# Mutating a minibinder against a Micrococcaceae DNA methyltransferase

The target is methylated-DNA--[protein]-cysteine S-methyltransferase from Micrococcaceae, a member of a family that repairs alkylated DNA. The site combines a proline-rich strand and loop, a neighbouring helix with several acidic residues, and part of the C-terminal region.

Target sequence: MSETIPATTVRYALVPSPIGPLLVAALGQEIVQVAFENQNFERVLEQLQVKFALPVQRDDDALAFAAEQFGEYFAGTRKTFELPTYKDAADRFITRVQHRLVTIPYGQTRTYGQLATELEKPGAARAVGSACAKNPLPLLQPCHRVVRSDGTMGEFSGTPRAKRYLLALEAGENPEPPTS

Starting binder, 73 residues: QNPIVAEFRRIIRELLKDKNVTPQELFKPYNKARKALRREGRREGDPERFRRDRREMQDIYLEAWRELERRRQ

Structure prediction before any mutation:
């Protein structure tokens, strides 16, 4: 008789960072969600319970492996994450955009139009922007690396300040310069 | 009170005296203290105390981060 022990609880932690607390959630060994505080953590947790039909519990120990890598990333010593991630089925364009984000290297950017063309839907830049704003795994699927062709920030699931911070960090610049 | 947490609180209070301190400058000592606390927790074998101290240290950092955000408004 073969036994499989499926994950029975979505576990999460609030991970401190220079851009505020991050909600990081996992099911088994896979990260299923990263969220910024502006997304309303209570709402995010409710959505996770609905999506997986499982209880959601805070467990900082279960997420310590992820918190360590986020700490290294924000310290500037980690440029790629080595965290297994949950992948939704890739039969929707939004999901294909989100999965493609991992191909954008640390410190580089793409425009929304460039990404739309790579996915064989030139002219779908607005849909790419929507996919970035709805990205369940920011940082791990690096939506902050997608910018507008005119140089402005564009769609992001966090705040414009957080996106600016992440881009400056990855460019080796002062991520929090004195500005008005 | 855990000496690691107490020293971290002192460092944060000193850093906050500088009106120009940055979130990155607050984060570096937090990350160092977090690693030290985890190493102690593995050695001491009191997981409930470790969880309490970790949570307190997270709270100290996040309060300081929110203070910096208030200064920017």
């Amino acid at each position: 008789m073969s036994e499989t022990i499926p994950a029975t609880t979505v576990r999460y932690a609030l991970v401190p960072s220079p851009i505020g607390p991050l909600l990081v959630a996992a099911l088994g060994q896979e990260i299923v969600q990263v969220a910024f505080e502006n997304q309303n953590f209570e709402r995010v947790l409710e959505q996770l319970q609905v999506k997986f039909a499982l209880p959601v519990q805070r467990d900082d120990d279960a997420l310590a492996f992820a918190a360590e890598q986020f700490g290294e990333y924000f310290a500037g010593t980690r440029k790629t994450f080595e965290l297994p991630t949950y992948k939704d089925a890739a039969d929707r364009f939004i999901t294909r955009v989100q999965h493609r984000l991992v191909t954008i290297p640390y410190g580089q950017t793409r425009t929304y139009g460039q990404l739309a063309t790579e996915l064989e839907k030139p002219g779908a830049a607005r849909a790419v922007g929507s996919a970035c704003a709805k990205n369940p795994l920011p940082l791990l699927q690096p939506c902050h690396r997608v910018v507008r062709s005119d140089g402005t920030m564009g769609e992001f699931s966090g705040t414009p300040r957080a996106k600016r911070y992440l881009l400056a960090l990855e460019a080796g610049e002062n991520p929090e310069p004195p500005t008005s | 009170q855990n000496p690691i947490v107490a020293e971290f609180r002192r460092i944060i209070r000193e850093l906050l005296k500088d009106k120009n301190v940055t979130p990155q400058e607050l984060f570096k000592p937090y990350n160092k203290a977090r690693k030290a606390l985890r190493r102690e927790g593995r050695r001491e074998g009191d997981p409930e105390r470790f969880r309490r101290d970790r949570r307190e240290m997270q709270d100290i950092y996040l309060e300081a981060w929110r203070e910096l955000e208030r200064r920017r408004q």

All structures and binding effects here are computed; none comes from an experiment. Each trial makes one binder mutation in the baseline, the best design so far, and is compared with it.

## Trial 1: F27->H

What is the likely effect of F27->H?

Prediction: Likely a large loss in binding. In the binder's second helix, F27 packs against target S17, P18, G71 and F74. Histidine keeps these contacts except G71. Its smaller, more polar ring probably suits this largely nonpolar patch poorly. F27 stays.

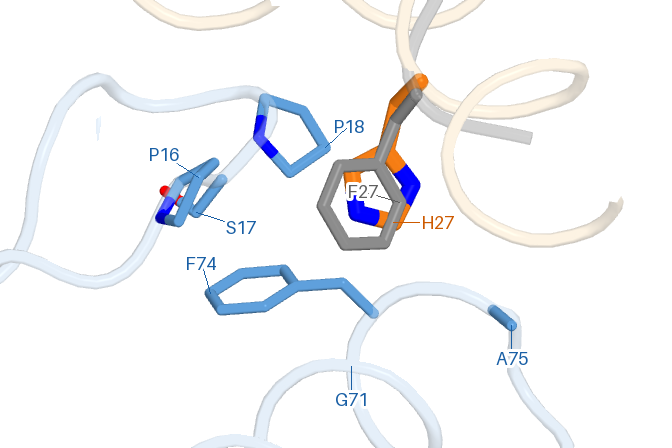
F27->H beside target P16, S17, P18, G71, F74 and A75, with the old side chain gray, the new one orange and target residues blue. Throughout, dashed lines are the polar contacts of just the one model drawn; the text follows the consensus of the predictions, so the two can differ.

## Trial 2: R51->Y

Might the R51->Y variant be expected to bind more poorly?

Prediction: Yes, poorer binding is expected. R51, in the binder's third helix, forms a salt bridge with target D61. Tyrosine rests against that aspartate but has no positive charge to pair with it, which likely explains the loss. R51 stays.

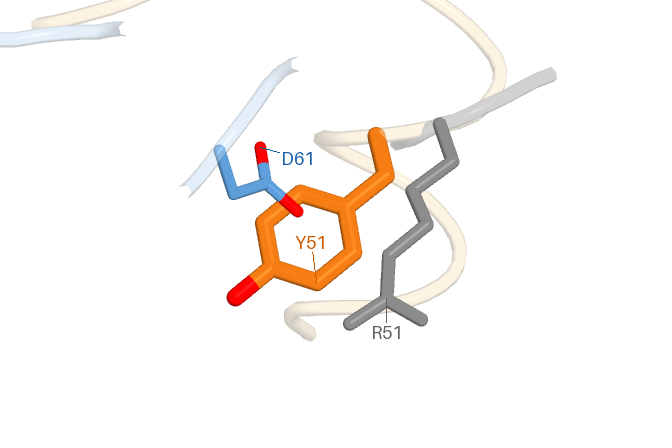
R51->Y beside target D61.

## Trial 3: Q58->R

Would Q58->R be a gain or a loss for binding?

Prediction: A gain. At this third-helix position, both side chains pack against target P16. Arginine adds a salt bridge with target D60, which may outweigh its closeness to the target's own positive R58. Binder R55 also loses its contact with that target arginine, easing a possible repulsion. The mutation joins the baseline.

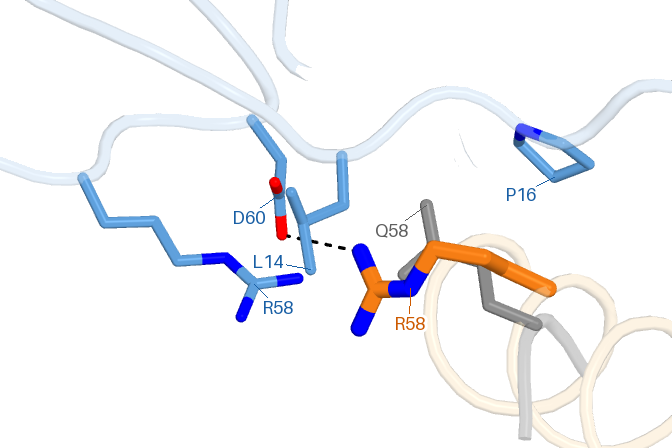
Q58->R beside target L14, P16, R58 and D60.

## Trial 4: R54->Q

Is binding preserved in the R54->Q variant?

Prediction: No, it is reduced. R54, a helical turn from R51, also forms a salt bridge with target D61. Neutral glutamine gives this up and only grazes target E68. Binder F27 picks up a contact with target P16, apparently too little to replace the charge pair. R54 stays.

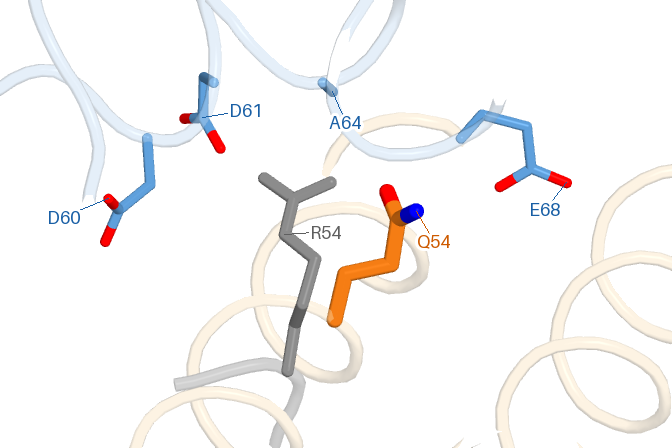
R54->Q beside target D60, D61, A64 and E68.

## Trial 5: P23->A

Does P23->A leave binding increased, decreased or unchanged?

Prediction: Increased. At the start of the binder's second helix, alanine keeps proline's packing against target P18 and adds a backbone hydrogen bond to target E176. Proline lacks an amide hydrogen, so freeing this donor plausibly helps. Binder Q24 also gains a backbone hydrogen bond to E176, and binder R72 a salt bridge with it, while binder E69 loses its bridge to target R161. A23 joins the baseline.

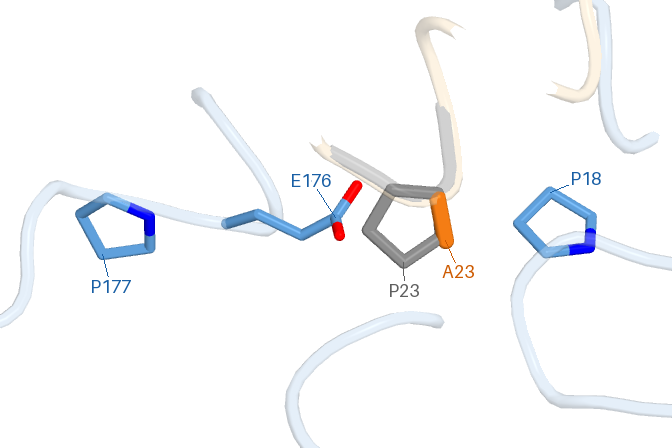
P23->A beside target P18, E176 and P177.

## Trial 6: F27->W

What is F27->W likely to do to binding?

Prediction: Likely a loss. Tryptophan retains phenylalanine's contacts with target S17, P18, G71 and F74 and also reaches A75. The contacts alone do not explain the decline, though the larger ring may fit awkwardly. F27 stays.

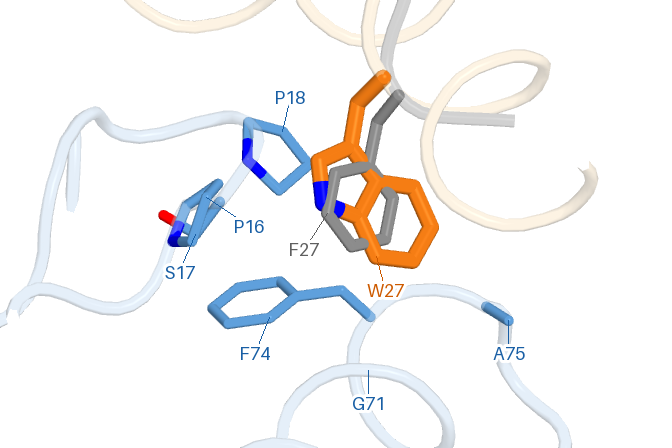
F27->W beside target P16, S17, P18, G71, F74 and A75.

## Trial 7: R58->A

Might the binder's R58->A variant be expected to bind more poorly?

Prediction: No; it should bind better. Alanine still packs against target P16, while shedding both the salt bridge with target D60 and the like-charge encounter with target R58. Binder R55 now pairs with D60 and packs against target R58. Both gains at this position thus come with a bridge to D60, and alanine may allow it with less crowding of positive charge. A58 joins the baseline.

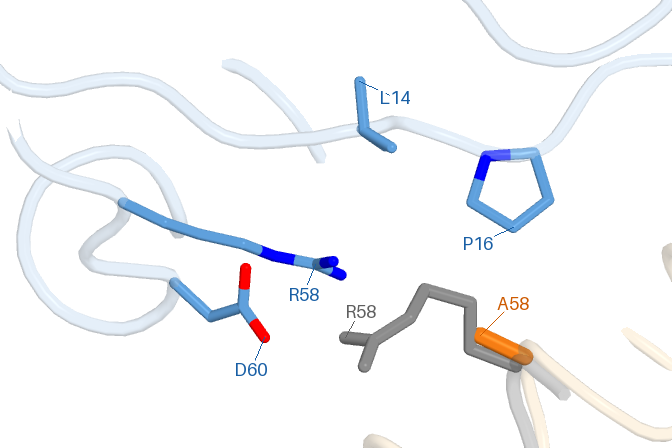
Binder R58->A beside target L14, P16, R58 and D60.

## Trial 8: Y61->Q

Would Y61->Q be a gain or a loss for binding?

Prediction: A loss. Y61, in the binder's third helix, lies against target P16 and S17 and hydrogen-bonds to the S17 backbone. Glutamine keeps only the P16 contact, and binder R54 stops packing against target D60. Tyrosine's broad ring and polar tip appear to serve this spot better than a flexible amide. Y61 stays.

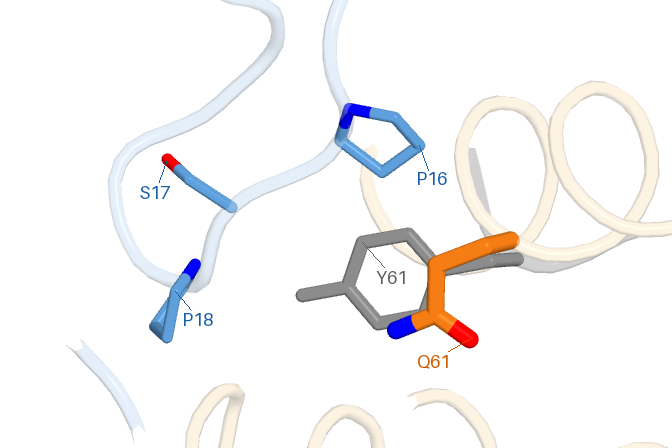
Y61->Q beside target P16, S17 and P18.

## Trial 9: K35->R

Is binding preserved in the K35->R variant?

Prediction: Yes, essentially preserved. K35, in the binder's second helix, just brushes target E68, whereas arginine forms salt bridges with target E68 and E72. These may add little because binder R34 and R38 already pair with E68, and exposed charge pairs compete with water. K35 stays.

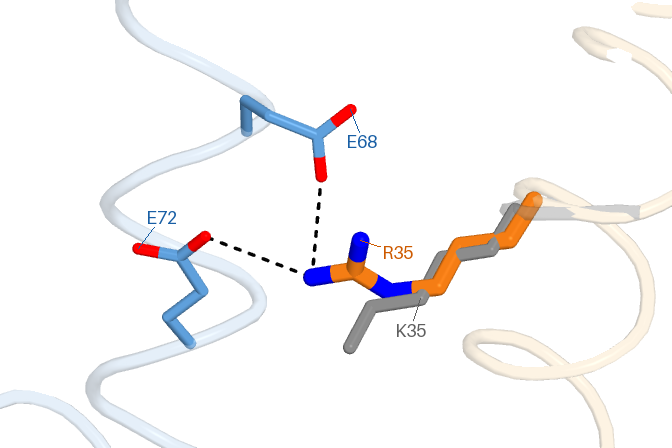
K35->R beside target E68 and E72.

## Trial 10: K28->M

Classify the effect of K28->M on binding as increased, decreased or unchanged.

Prediction: Unchanged. K28, in the binder's second helix, has no lasting contact with the target. Methionine reaches target A75, but this small nonpolar contact seems too peripheral to matter. K28 stays.

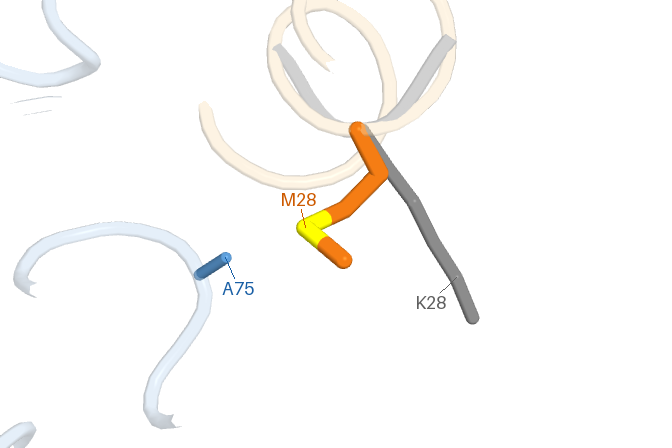
K28->M beside target A75.

## Trial 11: R72->L

What is the likely effect of R72->L?

Prediction: Likely no real change in binding. R72, at the end of the binder's third helix, packs against target R161 despite their like charges. Leucine keeps the packing and removes the charge, so any repulsion here is probably mild. R72 stays.

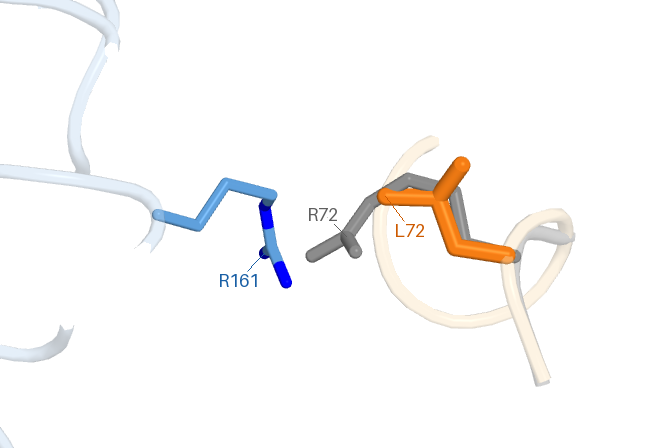
R72->L beside target R161.

## Trial 12: Q1->E

Might the Q1->E variant be expected to bind more poorly?

Prediction: No; binding should be similar. Neither residue makes a stable target contact from the binder's N-terminus, so the added negative charge presumably has little to act on. Q1 stays.

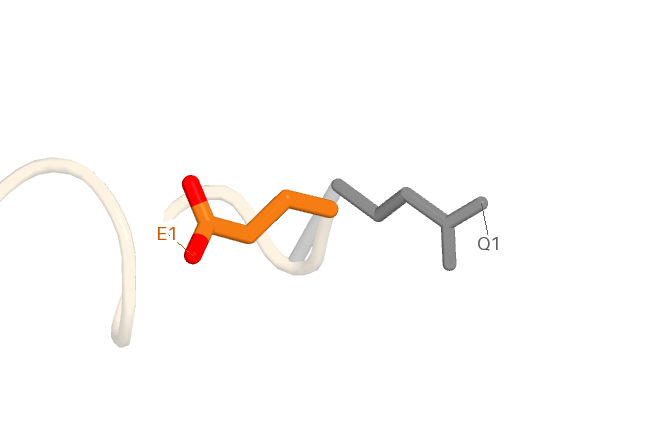
Q1->E, with no target residue near enough to be drawn.

## Trial 13: R34->M

Would R34->M be a gain or a loss for binding?

Prediction: Neither one. R34, in the binder's second helix, packs against target E68 and forms a salt bridge with it, while methionine keeps no regular target contact. Binder R38 also pairs with E68, which may make this bridge dispensable. R34 stays.

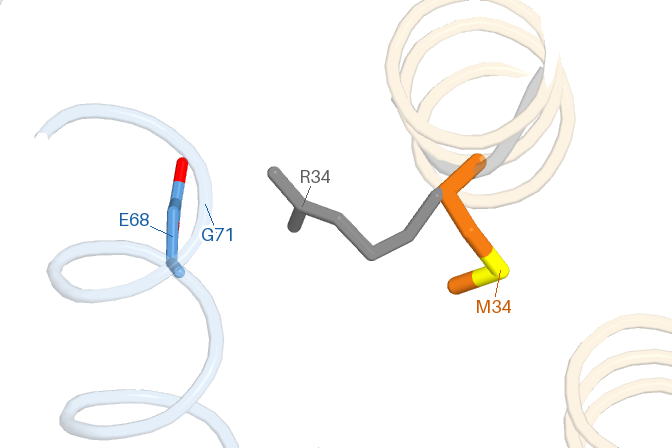
R34->M beside target E68 and G71.

## Trial 14: F27->H

Is binding preserved when F27->H is made in the baseline carrying A23 and A58?

Prediction: No, it is reduced, though less sharply than in trial 1. Histidine holds on to target S17 and P18 but loses both G71 and F74. Again, a small polar ring seems a poor substitute on this patch. F27 stays.

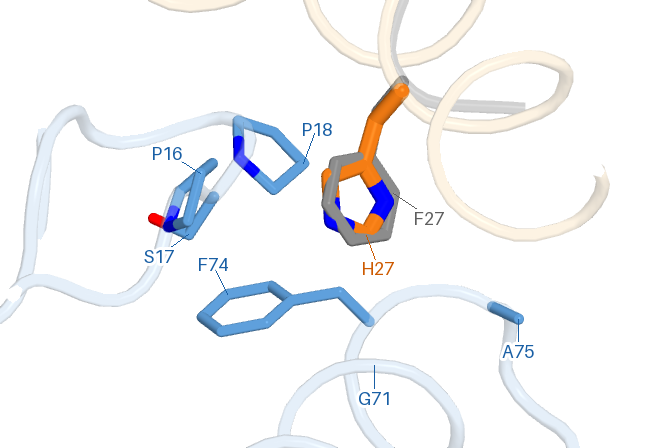
F27->H beside target P16, S17, P18, G71, F74 and A75.

## Trial 15: F27->Y

Does F27->Y leave binding increased, decreased or unchanged?

Prediction: Essentially unchanged. Tyrosine keeps phenylalanine's contacts with target S17, P18 and F74 but loses G71. Histidine makes those same contacts in trial 1 and fares far worse, so ring size and character probably matter more than touching G71. F27 stays.

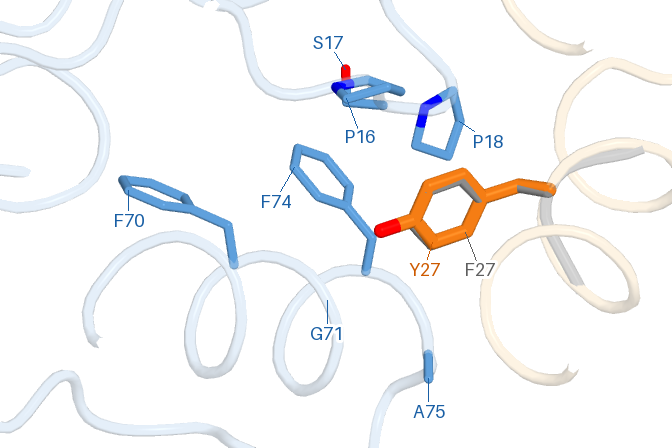
F27->Y beside target P16, S17, P18, F70, G71, F74 and A75.

## The resulting design

The best design comes from trial 7 and differs from the start by P23->A/Q58->A. It is predicted to bind far better than the starting binder, with a confidently modelled interface. In this model, binder E69 again pairs with target R161, and the bridge from binder R72 to target E176 is absent.

Final sequence: QNPIVAEFRRIIRELLKDKNVTAQELFKPYNKARKALRREGRREGDPERFRRDRREMADIYLEAWRELERRRQ

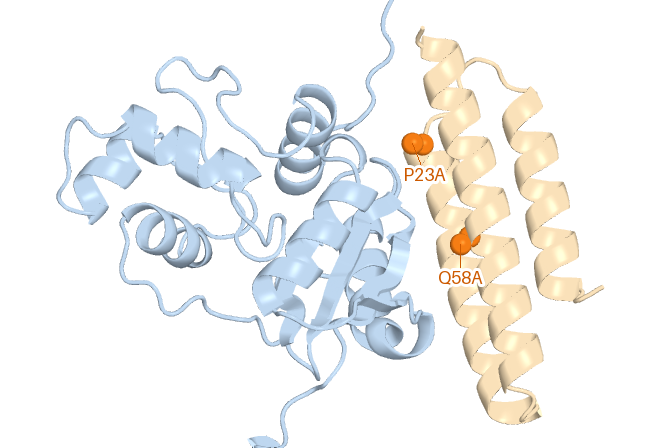
The final complex, with the target pale blue, the binder pale orange and the side chains that differ from the start as orange spheres.

## What this target wants from a binder

The predictions favor aromatic packing along target P16 to P21. Binder position 27 prefers phenylalanine or tyrosine against target P18 and F74, and position 61 favors tyrosine, which also hydrogen-bonds to the target S17 backbone. Binder Y30, L62 and W65 cover the same stretch, although no trial tests them.

They also favor arginines at binder positions 51 and 54, facing target D61, and alanine at 58, where a small side chain seems to let binder R55 reach target D60. Alanine at 23 leaves a backbone donor available for target E176.

The models argue against histidine or tryptophan at 27, glutamine at 61, proline at 23, and giving up the charge at 51 or 54. The mutations tried at binder positions 1, 28, 34, 35 and 72 make little predicted difference, even when they add or remove a salt bridge.